Antibody Fv variants against a bacterial DNA helicase

The target is a bacterial DNA helicase, or possibly one domain of it. The site is a mostly helical stretch near the N-terminus of this sequence, with adjoining loops, and it mixes charged and hydrophobic residues.

Target sequence: MAVEPEFFPQYDELPKEIKKKLKKQLSYLKDNPRHNSLQIHKLEGTDFLEFYIDKGYRCVFKQEGNVYKLYFVGTHKLIDRF

Starting antibody Fv: VH: QVQLQESGPGLVKPSETLSLTCTVSGFSVSSYIHHWVRQAPGKGLEWLGVIDKKGDTDYNTPFTSRLTISVDTSKNQFSLKLSSVTAADTAVYYCAREGGGPMAHWGQGTLVTVSS VL: EIVLTQSPDFQSVTPKEKVTITCRASQSVVFFLHWYQQKPDQSPKLLIKHIEYLQSGIPSRFSGSGSGTDFTLTINSLEAEDAATYYCQQNFDEPLTFGQGTKLEIK

Predicted starting complex, target first:
């Protein structure tokens, strides 16, 4: 798994509980990407994918070869402008 | 300029409470997540606990009954109280602030000796 | 609790040589693996966060690599000031844990 450097400031702004949920979701993405809680879907018109963290938070990523690369994390409001 | 500085007694008697304060400057204590870490002489680093922006805490398992971390926003400080100390609690105690996830900013550390 | 095991515990190294320190996690920490340097009588200093991202002001001779459970800190031409103890640390799951440390000395 890889991470865009701009991801880290967004991660830092997450509430502690959202950071914990994100870590759990990243473990699923690594080991079982079909886990129901992820709800992975493609952002229309892009090569980006998105998984759920909870009702209010999402993570945007890409599959680049055999590697998932994380691009953005934040509220679903901010992600909807993709 | 980001700074953290530990303060408190260097000598504590067994069974008493170890009490330390971290004074921060260059930022508001309530705007970041803070940790306490200790290091026994000649040993490795041991995480004690964390306090988040809301004041919620999590403690390392051996310390859950003895450790209290708290924040005083008006003084720009956060603190550690460790009750019922023994010689095994002799260590250098560090306060630290998160930056990008890990602990990017550290105080200089303060030695606390537990002895009669 | 996630145990981090470093190797070696101690290494005596000639200046200008390449140094490799490894850190193995008892379970996956994904990319939540960080490296600290601690010189004698000083506080730890964050070198590298999230496997490979160098902190500002850290010399480019330091690099990190790895994934999941196996991680490496590399010093690509050791300098005298690099004599220190190095720790890996994970913040994937609580409790946060450190490796036992690797002490580097200069020959």
């Amino acid at each position: 798994m890889a991470v865009e450097p701009e991801f880290f400031p967004q991660y830092d702004e997450l509430p502690k509980e959202i950071k914990k949920k994100l870590k759990k979701q990243l473990s699923y993405l690594k080991d079982n990407p079909r886990h129901n809680s992820l709800q992975i879907h493609k952002l229309e018109g892009t090569d980006f994918l998105e998984f759920y963290i909870d009702k209010g938070y999402r993570c945007v990523f890409k599959q680049e070869g055999n590697v998932y690369k994380l691009y953005f994390v934040g509220t679903h409001k901010l992600i909807d402008r993709f | 300029q980001v700074q953290l500085q530990e303060s408190g007694p260097g000598l504590v008697k067994p069974s008493e409470t170890l009490s330390l304060t971290c004074t921060v400057s260059g930022f508001s204590v309530s705007s970041y997540i803070h940790h306490w870490v200790r290091q026994a002489p000649g040993k490795g680093l041991e995480w004690l606990g964390v306090i988040d922006k809301k004041g919620d805490t999590d403690y390392n398992t051996p310390f859950t009954s003895r450790l209290t971390i708290s924040v005083d926003t008006s003084k720009n400080q956060f603190s550690l109280k460790l009750s019922s100390v023994t010689a095994a609690d002799t260590a250098v105690y560090y306060c630290a602030r998160e930056g990008g996830g890990p602990m990017a900013h550290w105080g200089q550390g303060t030695l606390v000796t537990v002895s009669s | 609790e996630i145990v981090l095991t470093q190797s070696p515990d101690f290494q005596s190294v000639t200046p200008k040589e390449k140094v490799t320190i490894t850190c193995r996690a008892s379970q996956s920490v994904v990319f939540f693996l960080h490296w600290y340097q601690q010189k004698p009588d000083q506080s730890p200093k964050l070198l590298i966060k999230h496997i490979e991202y160098l902190q500002s002001g850290i010399p480019s001779r330091f690099s990190g690599s790895g994934s999941g459970t196996d991680f490496t800190l590399t010093i690509n031409s050791l300098e005298a000031e690099d004599a220190a103890t190095y720790y890996c640390q994970q913040n994937f799951d609580e409790p946060l844990t450190f490796g036992q440390g690797t002490k580097l000395e200069i020959k």

All structures and binding outcomes here come from computed models of the complex, not from measurements. Residues are numbered sequentially along each chain, without an antibody numbering scheme. Each design is made from, and compared with, the best one so far, called the reference.

1. Q: What happens with light-chain Phe31Gln in CDR-L1?

A: The modelled interface deteriorates sharply. Phe31 lies against target Met1, Val3, Leu26 and Leu70, whereas the glutamine design cannot be placed reliably on the target. A polar amide probably suits this hydrophobic patch poorly. The starting design remains the reference.

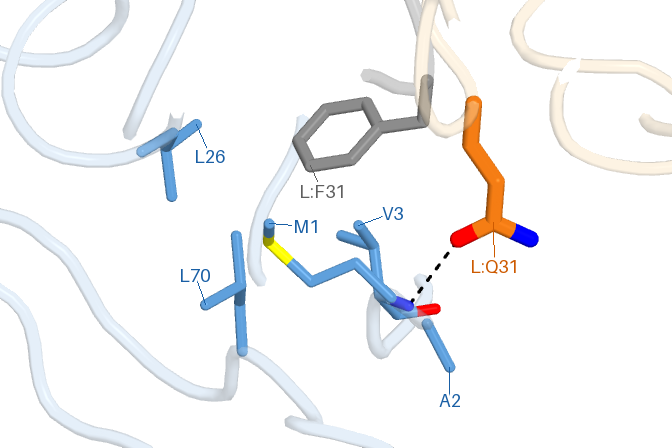
Light-chain Phe31Gln is shown with the old side chain in gray, the new one in orange, and target Met1, Ala2, Val3, Leu26 and Leu70 in blue. Each close-up shows one of several predicted models, with close polar atoms joined by dashes; a bond that most other predictions lack is treated as absent in the text.

2. Q: How does light-chain Tyr53Ser in CDR-L2 fare?

A: It brings a large predicted loss. Tyr53 hydrogen-bonds to the backbone of target Val3 and rests against target Pro5 and Phe8. With serine, the complex becomes uncertain. Serine keeps a hydroxyl but presumably lacks the reach and surface that the ring provides.

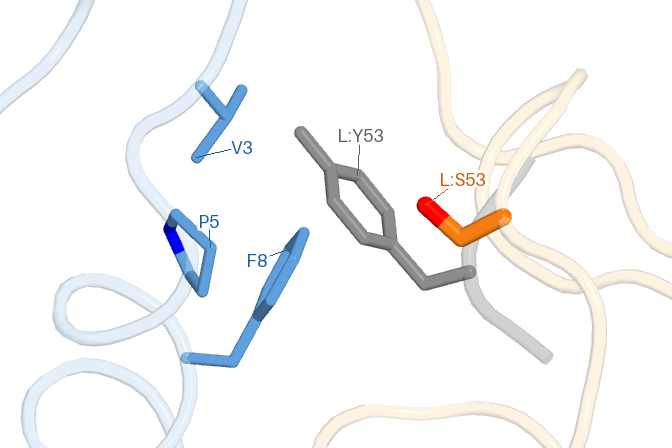
Light-chain Tyr53Ser is shown with target Val3, Pro5 and Phe8.

3. Q: What does heavy-chain Gly99Gln do in CDR-H3?

A: Predicted affinity increases greatly, and this design becomes the reference. Glycine and glutamine both only graze target Asp12, so the contacts do not explain the gain. One possibility is that replacing a flexible glycine steadies the loop.

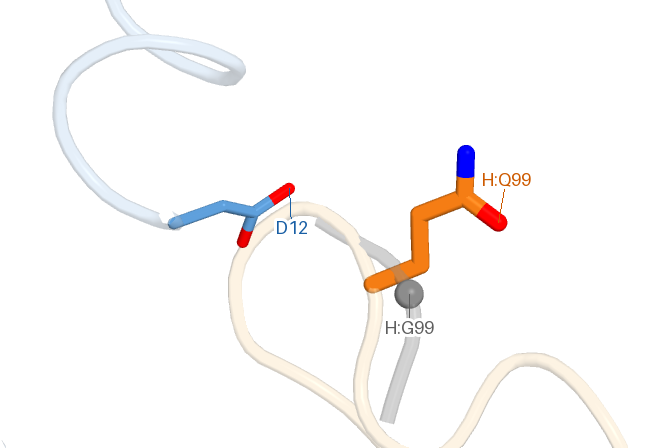
Heavy-chain Gly99Gln is shown beside target Asp12.

4. Q: What follows from pairing heavy-chain Glu98Ala in CDR-H3 with light-chain His50Ile in CDR-L2?

A: Computed binding goes down steeply. In the reference, heavy-chain Glu98 forms a salt bridge with target Lys19, and light-chain His50 sits against target Phe8. The new design has no dependable binding arrangement. Removing the charge, the ring or both could be responsible.

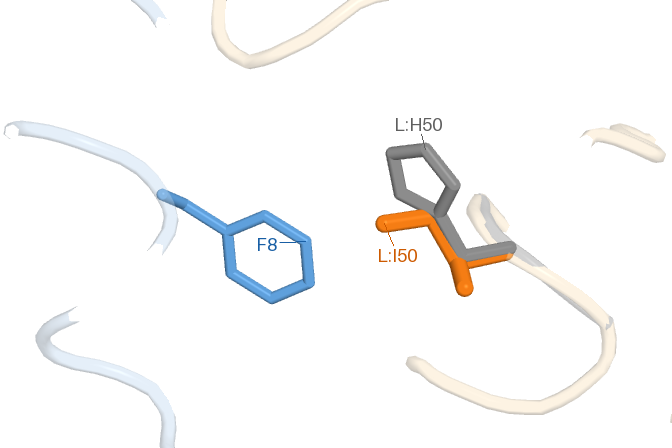
Light-chain His50Ile is shown near target Phe8, with the variant laid onto the earlier design's pose.

5. Q: What is the effect of light-chain Phe31Leu?

A: Predicted binding is improved, and Leu31 joins heavy-chain Gln99 in the reference. Leucine keeps the contacts with target Met1 and Val3 but gives up those with target Leu26 and Leu70. Together with the glutamine result, this suggests that a smaller side chain fits better here, provided it stays hydrophobic.

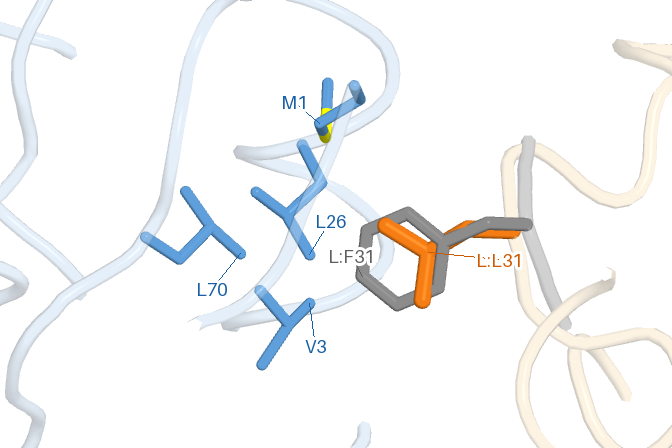
Light-chain Phe31Leu is shown with target Met1, Val3, Leu26 and Leu70.

6. Q: How does the interface respond to heavy-chain Gly100Asp in CDR-H3?

A: Predicted binding is essentially unchanged, so the reference keeps glycine. Aspartate retains this position's backbone hydrogen bond to target Asp12 and adds contact with target Phe8, but brings its negative charge close to that of Asp12. Heavy-chain Gly101 also loses its bond to Asp12, and light-chain Phe32 its contact with target Tyr11. These effects may roughly cancel.

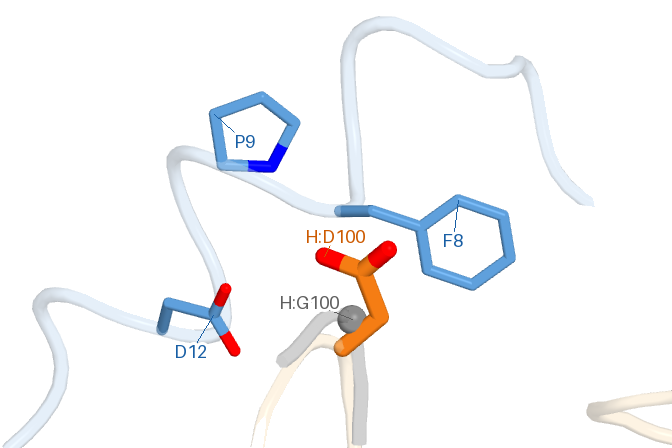
Heavy-chain Gly100Asp is shown with target Phe8, Pro9 and Asp12.

7. Q: What happens with light-chain Tyr53Arg?

A: Predicted affinity decreases greatly. The reference tyrosine bonds to the backbone of target Val3 and lies against that residue and target Phe8. Arginine yields no trustworthy model of the complex. Its flexible, charged side chain seems a poor substitute for a ring on this nonpolar surface.

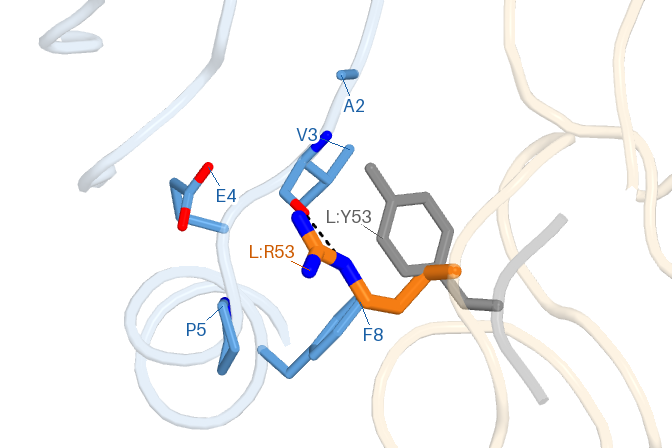
Light-chain Tyr53Arg is shown with target Ala2, Val3, Glu4, Pro5 and Phe8.

8. Q: What results from heavy-chain Gly100Asp together with light-chain Asn91Arg in CDR-L3?

A: The result is a large predicted loss. In the reference, the backbones of heavy-chain Gly100 and light-chain Asn91 bond to target Asp12 and Lys23, respectively. After the changes, the antibody's placement is uncertain. Since Gly100Asp alone is about neutral, the arginine is the likelier cause, perhaps because it puts bulk and positive charge near target Lys23.

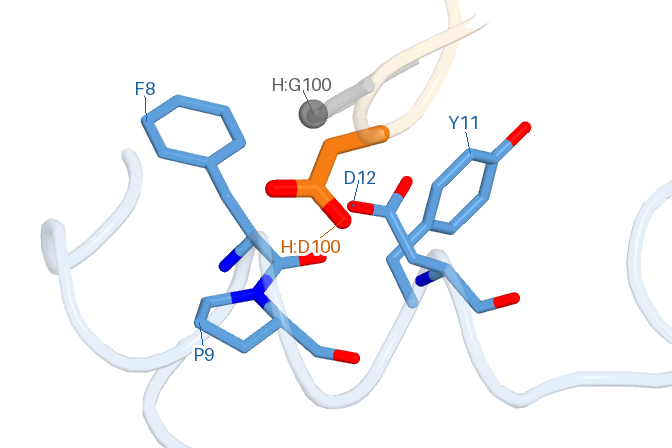
Heavy-chain Gly100Asp is shown with target Phe8, Pro9, Tyr11 and Asp12, with the variant laid onto the earlier design's pose.

9. Q: What does heavy-chain Asp58Thr do in CDR-H2?

A: Predicted binding is much reduced. The aspartate's salt bridge with target Lys16 becomes a hydrogen bond from threonine. Light-chain Glu94 gains a salt bridge to the same lysine, but this apparently cannot make up for the missing charge at heavy-chain position 58.

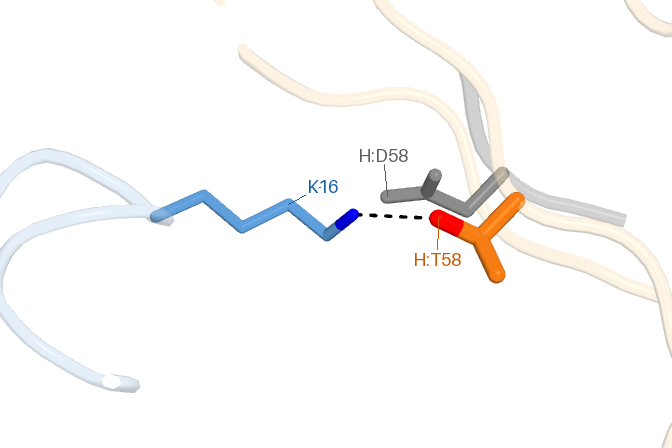
Heavy-chain Asp58Thr is shown beside target Lys16.

10. Q: How does heavy-chain Gly101Ala in CDR-H3 fare?

A: The modelled interface deteriorates severely. The glycine backbone hydrogen-bonds to target Asp12, while alanine makes no consistent contact with the target. Even a methyl group may crowd the loop or disfavor a backbone shape that glycine adopts easily.

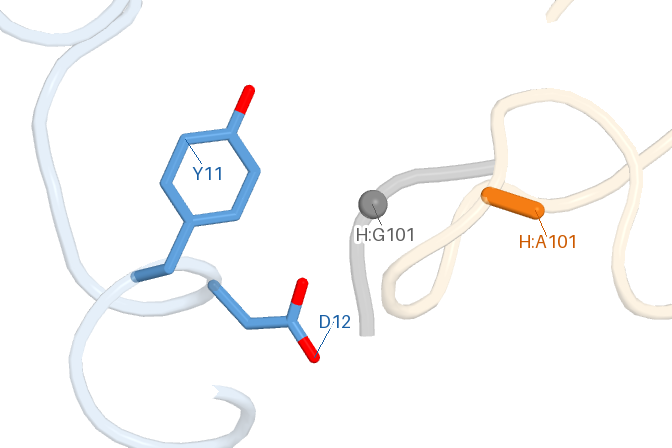
Heavy-chain Gly101Ala is shown with target Tyr11 and Asp12.

11. Q: What follows from heavy-chain Lys53His in CDR-H2 combined with light-chain Asn91Asp?

A: Computed binding goes up, and both changes enter the reference. Heavy-chain Lys53 bonds to the backbone of target Asp12 and forms a salt bridge with target Glu13, whereas histidine only brushes the target from Asp12 to Pro15. Light-chain Asp91 keeps the backbone bond to target Lys23, and its charge may suit that lysine.

Elsewhere, heavy-chain Ile33 gains contact with target Lys19, and heavy-chain Asp52 gains a bond to the backbone of target Lys16. Against this, heavy-chain Asp58 approaches the like charge of target Glu17, and light-chain Leu31 leaves target Met1. Neither change can be credited alone.

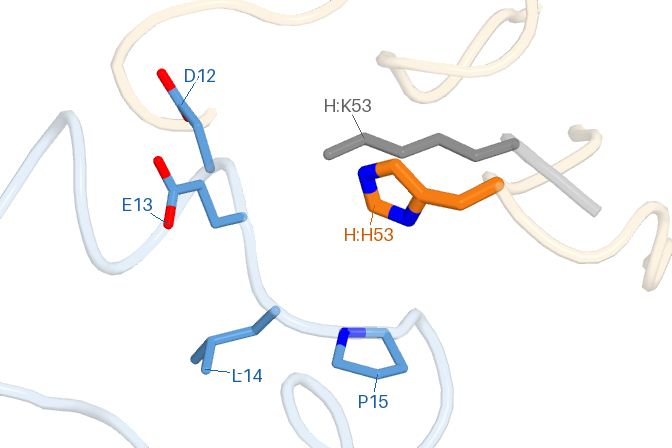
Heavy-chain Lys53His is shown with target Asp12, Glu13, Leu14 and Pro15.

12. Q: What is the effect of heavy-chain His53Arg?

A: Predicted affinity stays about level, and histidine remains in the reference. Arginine replaces histidine's glancing contacts with a hydrogen bond to the backbone of target Asp12. However, heavy-chain Ile33 loses contact with target Lys19, and heavy-chain Asp52 loses its bond to target Lys16, which plausibly offsets the new bond.

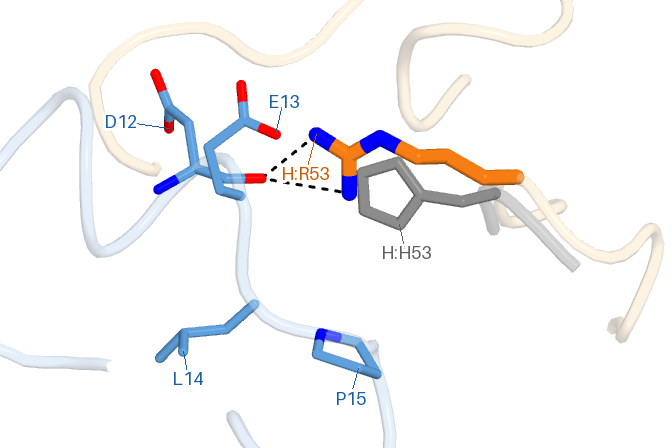
Heavy-chain His53Arg is shown with target Asp12, Glu13, Leu14 and Pro15.

13. Q: What happens when light-chain Phe32Asp in CDR-L1 accompanies light-chain Tyr53Leu?

A: Computed binding goes down sharply. In the reference, Phe32 lies against target Lys23 and Leu26, while Tyr53 engages target Val3 and Phe8. With both rings gone, no reliable complex emerges. Lost packing is a likely cause, though the share of each change is unknown.

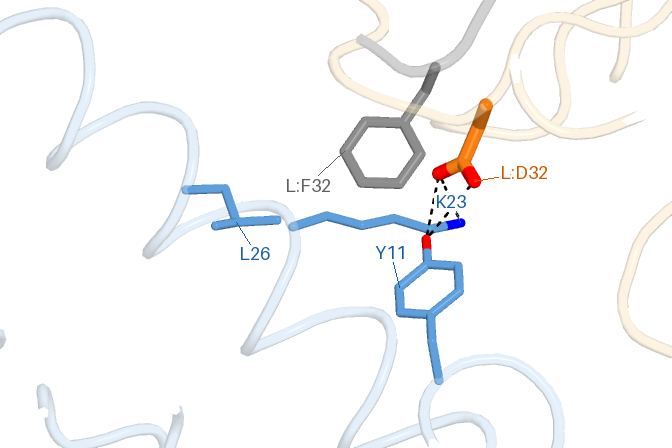
Light-chain Phe32Asp is shown with target Tyr11, Lys23 and Leu26.

14. Q: How does heavy-chain His53Lys fare alongside heavy-chain Pro102Gly in CDR-H3?

A: Predicted binding is reduced. The lysine only skims target Asp12 and Glu13, without its earlier salt bridge, and neither residue at position 102 contacts the target consistently. Heavy-chain Asp52 and Gly101 lose their hydrogen bonds to target Lys16 and Asp12, respectively. This seems to outweigh light-chain Leu31 regaining target Met1 and Val3, and heavy-chain Asp58 moving clear of target Glu17. A looser CDR-H3 could contribute, but the two changes are not separated.

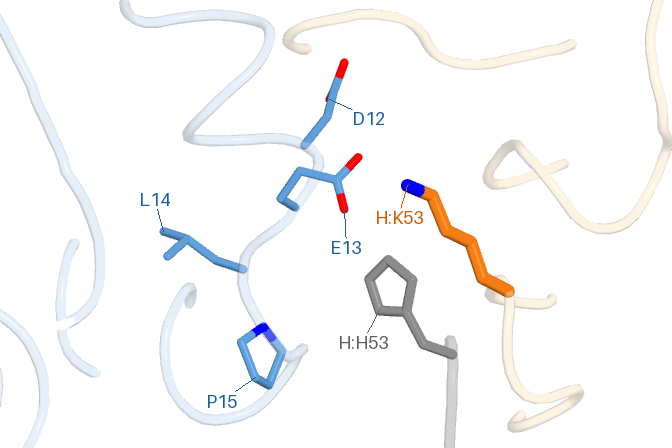
Heavy-chain His53Lys is shown with target Asp12, Glu13, Leu14 and Pro15.

15. Q: What does heavy-chain Gly100Leu do?

A: The modelled interface deteriorates. Leucine keeps the backbone bond to target Asp12 and adds contacts with target Phe8 and Pro9. Meanwhile, light-chain framework residue Lys49 loses contact with Phe8, and heavy-chain Asp52 loses its bond to target Lys16. As with aspartate here, new local contacts appear to come at the expense of others.

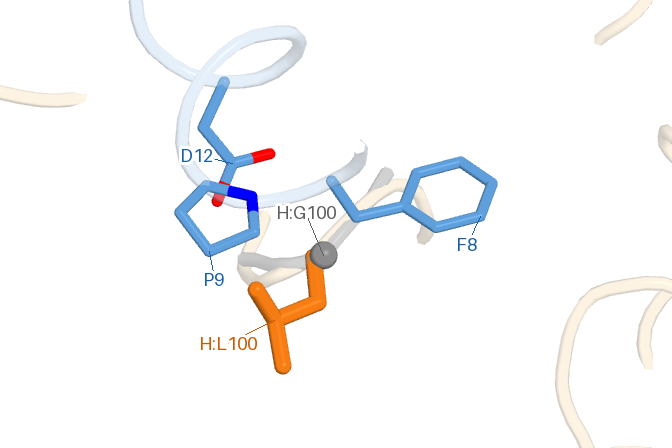
Heavy-chain Gly100Leu is shown with target Phe8, Pro9 and Asp12.

16. Q: What results from heavy-chain Lys54Phe in CDR-H2 with light-chain Tyr53Val?

A: The pair gives a predicted loss. Heavy-chain Phe54 settles against target Pro15, which the lysine hardly reaches. Light-chain Val53, however, lacks tyrosine's bond and packing with target Val3 and only grazes target Phe8. The other tyrosine replacements point to valine as the cause, although this design does not isolate it.

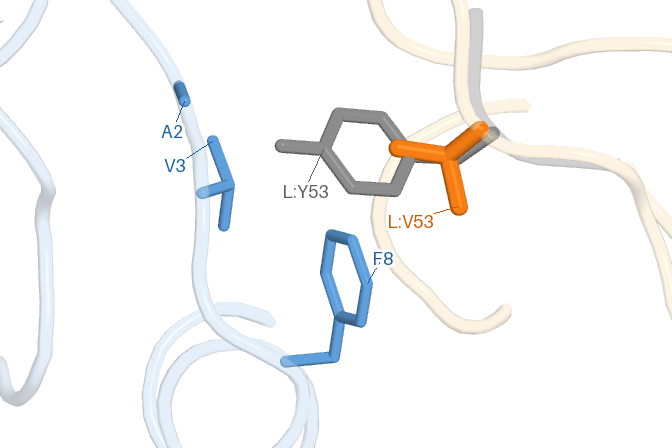
Light-chain Tyr53Val is shown with target Ala2, Val3 and Phe8.

17. Q: How does the interface respond to light-chain Phe32Leu?

A: Predicted affinity decreases steeply. Leucine keeps phenylalanine's contact with target Lys23 but not with target Leu26, and heavy-chain Asp52 loses its bond to target Lys16. Unlike neighboring light-chain position 31, this position seems to need the reach of the aromatic ring.

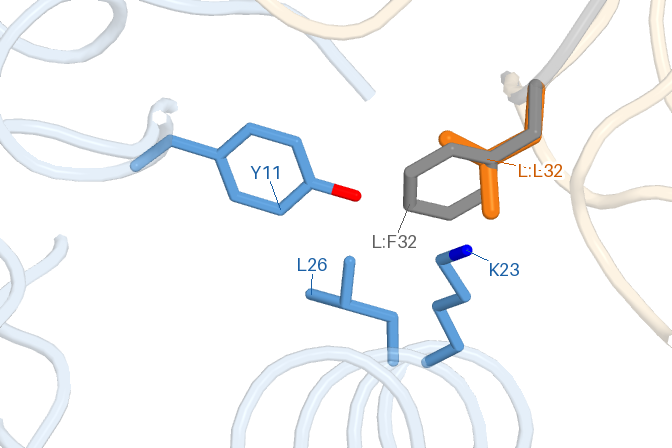
Light-chain Phe32Leu is shown with target Tyr11, Lys23 and Leu26.

18. Q: What happens with heavy-chain Gly101Pro?

A: Computed binding goes down. Proline, which has no backbone amide hydrogen, loses glycine's bond to target Asp12 and makes no lasting target contact. Light-chain Lys49 and Tyr53 also leave target Phe8, and heavy-chain Asp52 loses its bond to target Lys16. Light-chain Asp91 gains a salt bridge with target Lys23 and light-chain Leu31 regains target Met1, which may soften the loss.

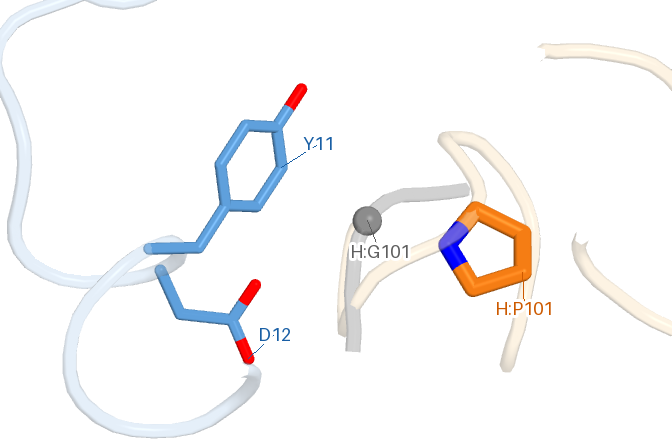
Heavy-chain Gly101Pro is shown with target Tyr11 and Asp12.

The best design overall is design 11, with a confidently modelled interface and a large predicted gain over the start. It carries heavy-chain Lys53His and Gly99Gln, and light-chain Phe31Leu and Asn91Asp.

Final sequence: VH: QVQLQESGPGLVKPSETLSLTCTVSGFSVSSYIHHWVRQAPGKGLEWLGVIDHKGDTDYNTPFTSRLTISVDTSKNQFSLKLSSVTAADTAVYYCAREQGGPMAHWGQGTLVTVSS VL: EIVLTQSPDFQSVTPKEKVTITCRASQSVVLFLHWYQQKPDQSPKLLIKHIEYLQSGIPSRFSGSGSGTDFTLTINSLEAEDAATYYCQQDFDEPLTFGQGTKLEIK

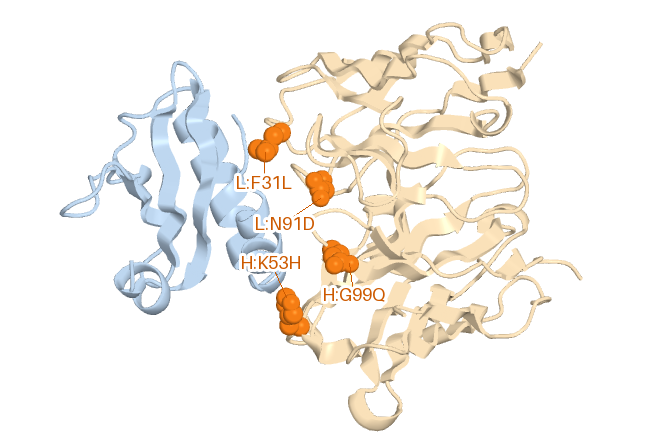
The whole final complex is shown with the target in pale blue, the binder in pale orange, and side chains that differ from the start as orange spheres.

Against this target, the predictions favor acidic side chains facing the helical lysines. Heavy-chain Asp58 pairs with target Lys16 and Lys20, heavy-chain Glu98 with target Lys19, and light-chain Glu94 with target Lys20. Of these, only Asp58 is tested alone. The predictions also favor aromatic rings at light-chain Phe32, against target Lys23 and Leu26, and at light-chain Tyr53, against target Val3 and Phe8. Light-chain position 31 does best with leucine among the residues tried, although it has no firm contact in the final model.

In heavy-chain CDR-H3, the models favor Gln99 followed by Gly100 and Gly101, two glycines whose backbones bond to target Asp12. Aspartate is tolerated at position 100. Heavy-chain His53 and light-chain Asp91 are favored as a pair, with arginine doing about as well as that histidine.

The predictions argue against replacing heavy-chain Gly101, removing the charge of heavy-chain Asp58, placing leucine at heavy-chain position 100, or giving up the rings of light-chain Phe32 and Tyr53. They also disfavor glutamine at light-chain position 31 and, probably, arginine at light-chain position 91. An added contact is no assurance of a predicted gain when others are lost across the interface.